# Reading a nanobody interface on a DUF1857 protein

The starting design is a nanobody that lays its CDR3 loop between a strand and a helix of its target, a DUF1857 domain-containing protein from Betaproteobacteria. All structures and binding effects here are predicted by computation; none is measured.

Target sequence: MQFEHLIRISPADSSQAPALTRQQLWQGLVLRAELPMRFDENITSARIVAREGSVWQREIAFGTLIVHERIELEVEQEVRYHAQATELHPGGSRIMRIEEPEPGVLFVRFIYDMSALTANASEAELARLLPYVKSAYQQADMDTAERIIELIVTGQLTAQ

Starting nanobody: QVQLQESGGGLVQAGGSLRLSCAASGRTSNIYSMGWFRQAPGKEREFVATVRRKTGNPVYADFVKGRFTLSRDNAKNMVYLQMNSLKPEDTAVYYCGALSSDRSTKGNEITIYWGQGTQVTVSS

In silico complex, binder last:
Amino acid sequence: MQFEHLIRISPADSSQAPALTRQQLWQGLVLRAELPMRFDENITSARIVAREGSVWQREIAFGTLIVHERIELEVEQEVRYHAQATELHPGGSRIMRIEEPEPGVLFVRFIYDMSALTANASEAELARLLPYVKSAYQQADMDTAERIIELIVTGQLTAQ
Amino acid sequence: QVQLQESGGGLVQAGGSLRLSCAASGRTSNIYSMGWFRQAPGKEREFVATVRRKTGNPVYADFVKGRFTLSRDNAKNMVYLQMNSLKPEDTAVYYCGALSSDRSTKGNEITIYWGQGTQVTVSS
Repeated sequence: MQFEHLIRISPADSSQAPALTRQQLWQGLVLRAELPMRFDENITSARIVAREGSVWQREIAFGTLIVHERIELEVEQEVRYHAQATELHPGGSRIMRIEEPEPGVLFVRFIYDMSALTANASEAELARLLPYVKSAYQQADMDTAERIIELIVTGQLTAQ
Repeated sequence: QVQLQESGGGLVQAGGSLRLSCAASGRTSNIYSMGWFRQAPGKEREFVATVRRKTGNPVYADFVKGRFTLSRDNAKNMVYLQMNSLKPEDTAVYYCGALSSDRSTKGNEITIYWGQGTQVTVSS
């Protein structure tokens, strides 16, 4: 199961207020990777267990479920997450990408590959499930983007 | 589209109080959060206080230190900033800001709306 969402970030009137920048949006995505519990209340804990240049190893908890992830950071472009499969967790990948087709016109694209999670489902089951899964992730992506913008405008991107 | 109207600014002596009001109109159902920002002459606009529409307590900038209280009236789409123990360094134009999100046939969008601002002047 593979899908994506695109979210535009826009000011209502650029003449009245400071423009949001690619750099600020990048800082928000990095904060999401480092401290995900500030964005998703289902995450009970997270820590970066290793940093190797632009590649991080992250341990993240959803209650008793532990997920280990390899995170690749491309500065001011995208963050790629690769969740490792275990006997209890099938893994998967996602990308949060900044797109700026024209100066000051900013988007975030969320790209998901959940093929491992749905490997045992029939084609009919996948067709029935896809709208529900896609809609749930659309809401989660909007919540993430809203939270990043909130942190930018309140000056809290670097808060501990 | 959302429009924001501030009121309640004015001139006050140091140690005094003011209450700012902001009314949102238009497509207010999409508002995620509302709050206050300020801009002193020669400085960048800085955050003062914000509150989410649906949940949570207000969040304040560190310089507030309990002197200001943000409250909301969701039924009227209003937020209020009660400013006490005012200092000359609080002198600024205070702006209401709203973060709004929309899911439409044109796609998903997040928009930041600003009011025109209200002047607060604190004299010594």

Residues are numbered sequentially along each chain, without an antibody numbering scheme. Binder residues Asn108, Ile110 and Ile112 form backbone hydrogen bonds with the target's Arg8, Ser10 and Ala12. Binder Tyr32, Leu99 and Ser101 gather around Glu146 on the target helix, while binder Arg52 forms a salt bridge with Glu150. Framework residues Phe37 and Phe47 rest on the target's Val153 and Thr154.

Each variant carries one binder mutation and is compared with the parent sequence, the best design up to that point.

## 1. Asp102 to Tyr

Asp102, in CDR3, only grazes the target's Met142. Does tyrosine here hurt binding?

Prediction: No, it helps, and this variant becomes the parent sequence.

Tyr102 makes no lasting target contact. Elsewhere, binder Ile110 gains packing against Met142 and Ile149, and binder Asn108 trades a hydrogen bond to the Leu6 backbone for one to His5. Any benefit is probably indirect, perhaps through the loop's shape.

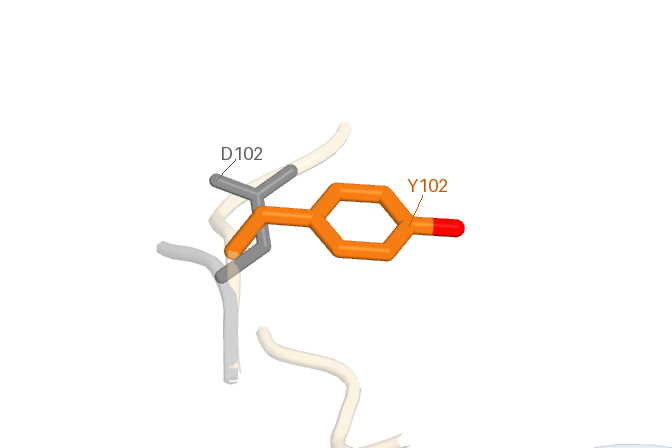
Asp102 to Tyr, with the old side chain gray and the new one orange; target residues, blue in these close-ups, are too distant to appear here. These views use one predicted model apiece and draw its polar contacts as dashes; the text follows the consensus of the predictions, so the two can differ.

## 2. Ile110 to Phe

Ile110, in CDR3, nestles among the target's Ile7, Met142, Ala145, Glu146 and Ile149, and its backbone pairs with Arg8 and Ser10. How does a phenylalanine variant compare with the parent sequence?

Prediction: It falls far short in affinity.

No reliable binding pose emerges. Phenylalanine is hydrophobic too, but its ring is probably too bulky for the space between strand and helix.

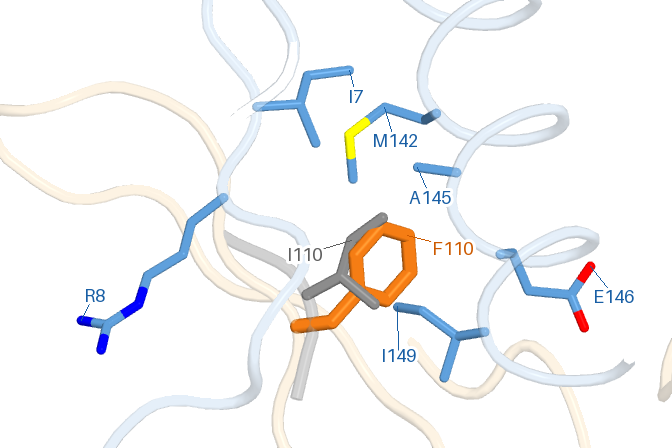
Ile110 to Phe, with target Ile7, Arg8, Met142, Ala145, Glu146 and Ile149.

## 3. Ser100 to Arg

Ser100, in CDR3, brushes the target's Glu146. Arginine in its place: keep or toss?

Prediction: Toss; binding worsens.

Arg100 forms no steady contact, despite the nearby acid, and binder Leu99 loses its packing on Glu146. The long side chain may disturb its neighbors without earning a salt bridge.

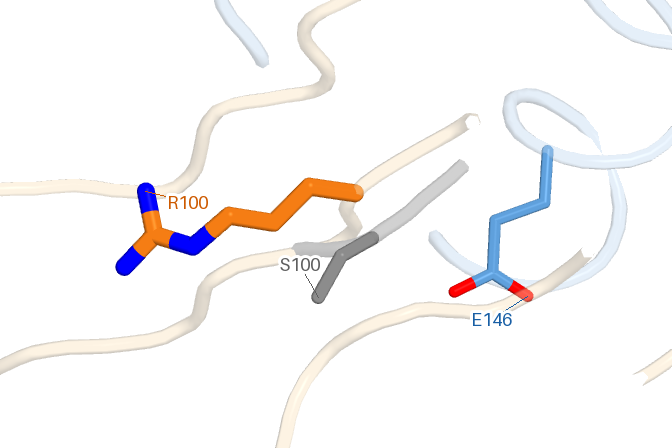
Ser100 to Arg, with target Glu146.

## 4. Ser101 to Val

Ser101, in CDR3, hydrogen-bonds to the target's Glu146. Does valine weaken binding?

Prediction: Yes, severely.

The variant cannot be placed on the target with confidence. Valine has no hydroxyl to offer, and it likely crowds the carboxylate with a branched, nonpolar group.

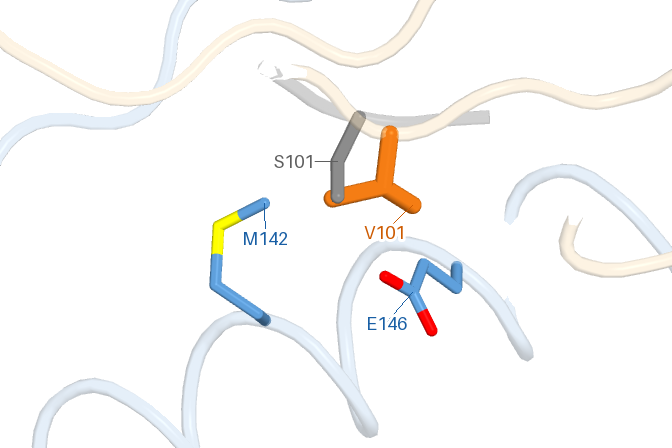
Ser101 to Val, with target Met142 and Glu146.

## 5. Glu109 to Tyr

Glu109, in CDR3, lies against the target's Arg8. Where does a tyrosine variant stand in affinity?

Prediction: It falls short of the parent sequence.

Tyr109 still packs on Arg8, but binder Ile110 loses its backbone hydrogen bond with Ser10. Poorer strand pairing and the loss of a complementary charge beside Arg8 may both contribute.

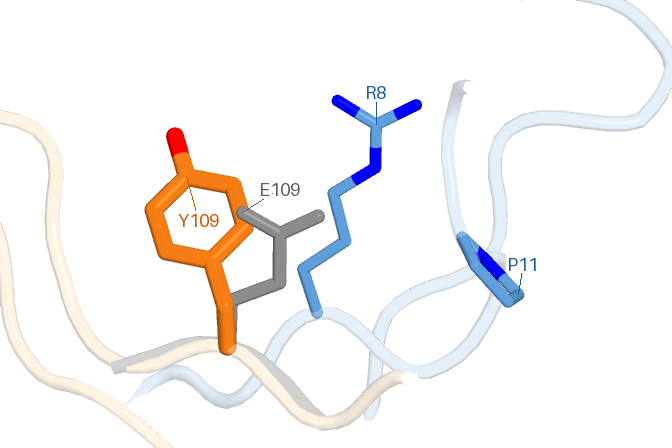
Glu109 to Tyr, with target Arg8 and Pro11.

## 6. Tyr32 to Trp

Tyr32, in CDR1, rests on the target's Glu146 and Glu150. For binding, is tryptophan one to keep or toss?

Prediction: Toss; binding weakens.

Trp32 touches the same glutamates, while binder Leu99 loses contact with Glu146. A larger ring seems to offer this charged surface nothing extra.

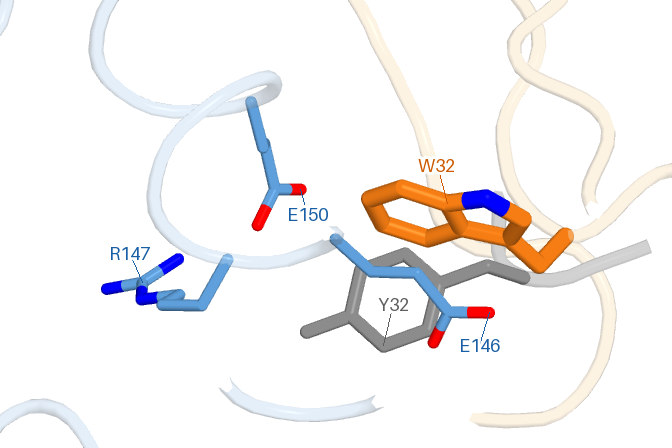
Tyr32 to Trp, with target Glu146, Arg147 and Glu150.

## 7. Ile110 to Tyr

Ile110 still sits between the target's Ile7 and the helix face around Ala145 and Ile149. Does tyrosine hurt binding?

Prediction: Yes, it hurts greatly.

As with phenylalanine, the complex has no dependable pose. Ring size is the likely shared problem, and tyrosine also brings a hydroxyl into largely nonpolar surroundings.

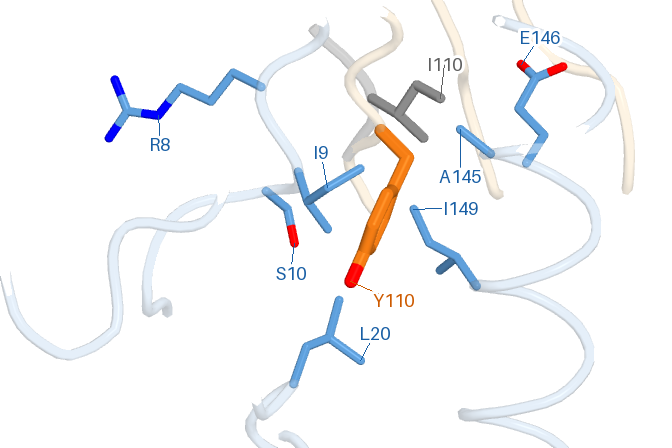
Ile110 to Tyr, laid onto the earlier design's pose, with target Arg8, Ile9, Ser10, Leu20, Ala145, Glu146 and Ile149.

## 8. Thr111 to Met

Thr111, in CDR3, leans on the target's Ser10. How does a methionine variant measure up?

Prediction: It binds less well than the parent sequence.

Met111 reaches Ala12 as well, and binder Ile112 regains backbone hydrogen bonds, though Ile110 loses contact with Met142. These changes do not readily explain the decline. Possibly threonine's preference for an extended backbone matters here.

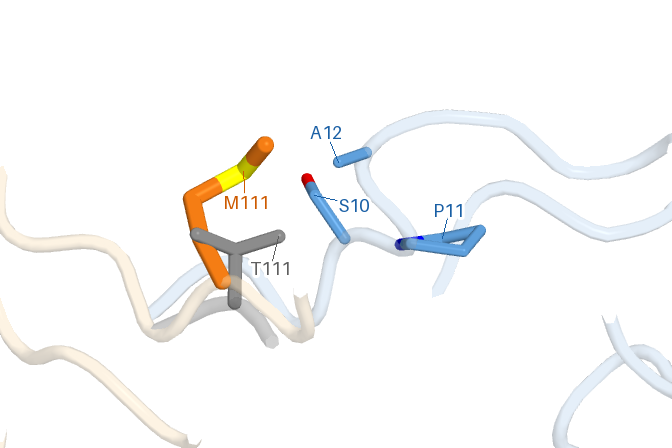
Thr111 to Met, with target Ser10, Pro11 and Ala12.

## 9. Leu99 to Val

Leu99, in CDR3, spans the target's Glu146, Ile149 and Glu150. Valine: keep or toss?

Prediction: Toss; affinity drops.

Val99 holds on to Ile149 alone. It is probably too short to cover the helix as leucine does, and new contacts elsewhere apparently fail to compensate.

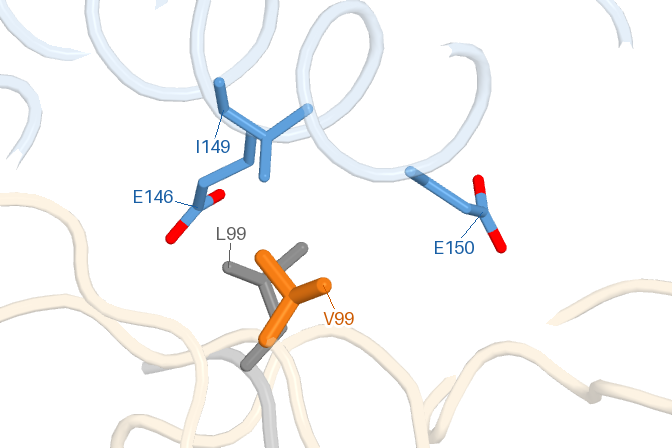
Leu99 to Val, with target Glu146, Ile149 and Glu150.

## 10. Asn30 to Glu

Asn30, in CDR1, has only a glancing contact with the target's Glu146. Does glutamate harm binding?

Prediction: No, binding is essentially unchanged, and the parent sequence stays.

Glu30 has no persistent partner on the target. It likely sits far enough out for the added charge to matter little.

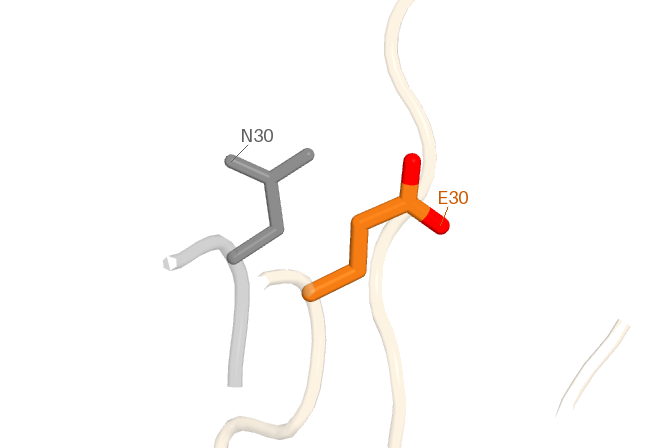
Asn30 to Glu, with no target residue close enough to be drawn.

## 11. Ile112 to Val

In the parent sequence, CDR3's Ile112 only skims the target's Ser10, Asp13, Ile149 and Val153. How does a valine variant compare in affinity?

Prediction: It outperforms the parent sequence and replaces it, carrying Tyr102 along.

Val112 lightly touches Ala12, Ile149 and Val153, and binder Ser101 and Arg103 gain packing on the helix. The smaller side chain may let the loop settle more easily, but the contacts give no clear explanation.

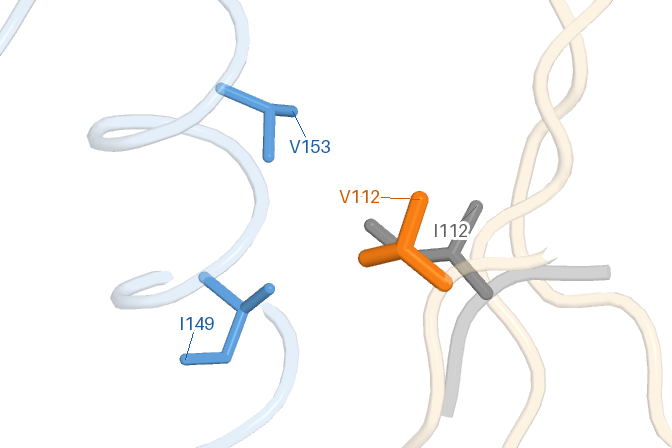
Ile112 to Val, with target Ile149 and Val153.

## 12. Ile110 to Asp

Ile110 now packs against the target's Ile7, Ala145, Glu146 and Ile149. Aspartate here: keep or toss?

Prediction: Toss; binding worsens sharply.

Asp110 preserves the backbone bonds to Arg8 and Ser10, but packs only on Ile149 and puts a negative charge near Glu146. Strand pairing seems unable to offset the lost hydrophobic contact and likely repulsion.

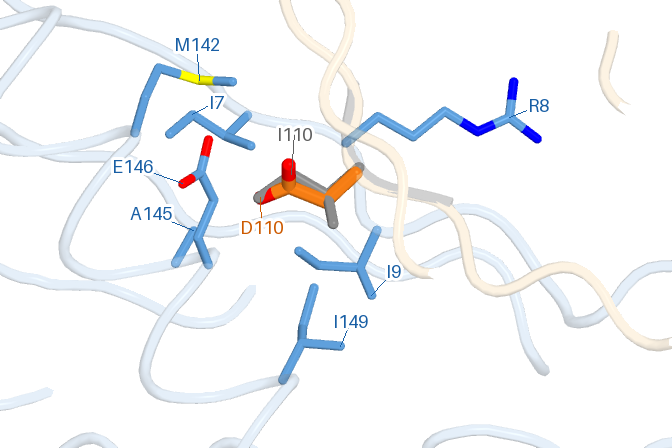
Ile110 to Asp, with target Ile7, Arg8, Ile9, Met142, Ala145, Glu146 and Ile149.

## 13. Asn108 to Phe

Asn108, in CDR3, hydrogen-bonds to the target's His5, touches Met142 and pairs with the Arg8 backbone. Does phenylalanine hurt binding?

Prediction: Yes, by a wide margin.

Phe108 keeps the backbone pairing and packs on Ile7, Gln138 and Met142, but its side chain cannot hydrogen-bond. This spot appears to need a compact polar group more than added hydrophobic surface.

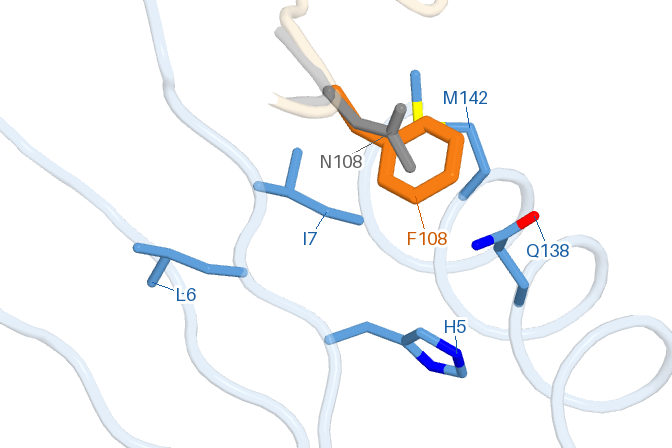
Asn108 to Phe, with target His5, Leu6, Ile7, Gln138 and Met142.

## 14. Ile110 to Thr

Ile110 bridges the target's Ile7 and the helix residues Ala145, Glu146 and Ile149. How does threonine, branched in the same way, compare?

Prediction: Its affinity lies far below that of the parent sequence.

No convincing pose is found. Threonine is smaller and more polar, so, taken with the other substitutions here, the site seems to demand both the right size and a nonpolar surface.

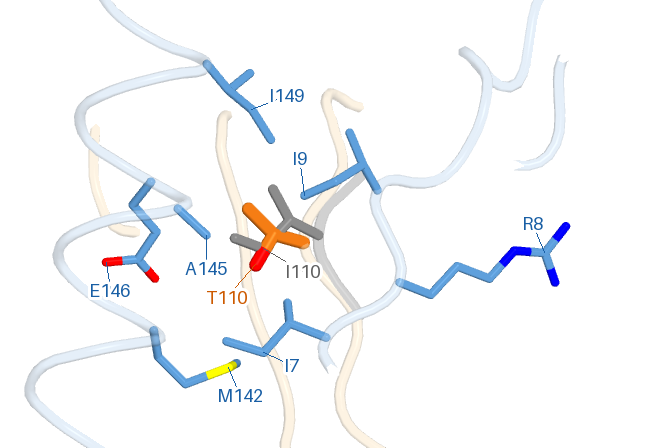
Ile110 to Thr, with target Ile7, Arg8, Ile9, Met142, Ala145, Glu146 and Ile149.

## 15. Tyr32 to Asn

Tyr32 now packs only against the target's Glu146. Asparagine in its place: keep or toss?

Prediction: Keep; binding improves, and this variant becomes the parent sequence.

Asn32 retains that packing and adds a hydrogen bond to Glu146. Binder Leu99 returns to Glu146 and Arg103 bonds to Ser135, although Asn108 lets go of His5. Given the tryptophan result, a small hydrogen-bond donor probably suits this acidic patch better than a ring.

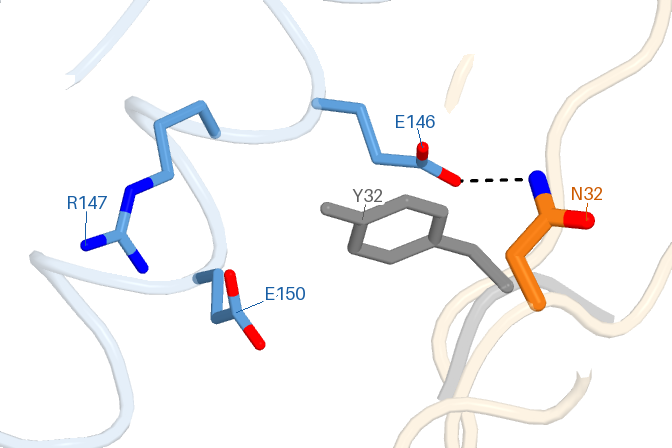
Tyr32 to Asn, with target Glu146, Arg147 and Glu150.

## What this target wants from a binder

The best design combines Tyr32 to Asn, Asp102 to Tyr and Ile112 to Val. It has a confidently modelled interface and is predicted to bind far better than the starting nanobody.

Final sequence: QVQLQESGGGLVQAGGSLRLSCAASGRTSNINSMGWFRQAPGKEREFVATVRRKTGNPVYADFVKGRFTLSRDNAKNMVYLQMNSLKPEDTAVYYCGALSSYRSTKGNEITVYWGQGTQVTVSS

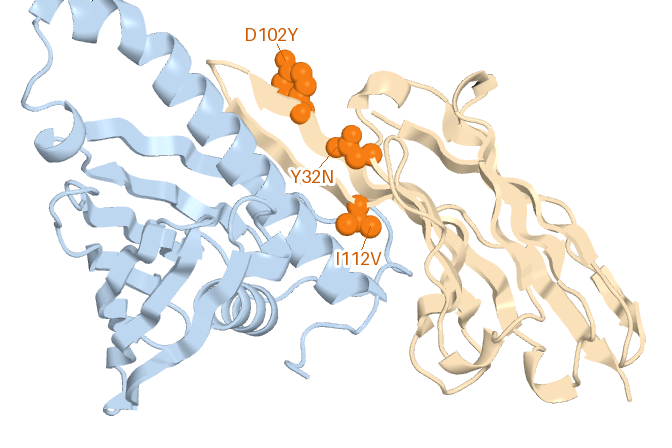
The whole final complex, with the target pale blue, the binder pale orange and the side chains that differ from the start as orange spheres.

The predictions favor a CDR3 that pairs its backbone with the target's Arg8 and Ser10 and sets Ile110 between strand and helix. Beside this anchor, they prefer a compact polar Asn108, an acidic Glu109 near Arg8 and threonine at 111. Along the helix, they favor Leu99 for its reach and small hydrogen-bond donors, Asn32 and Ser101, facing the target's Glu146.

Binder Tyr102 and Val112 are favored for less certain reasons, while position 30 tolerates glutamate. The binder's Arg52 salt bridge, Arg103 hydrogen bonds and framework packing also support the modelled interface, though no variant tests them.

The predictions argue most strongly against aromatic, acidic or small polar replacements for Ile110, and against nonpolar replacements for Ser101 and Asn108. Bulkier side chains at binder positions 32, 100, 109 and 111 are also disfavored, even when they keep or add contacts.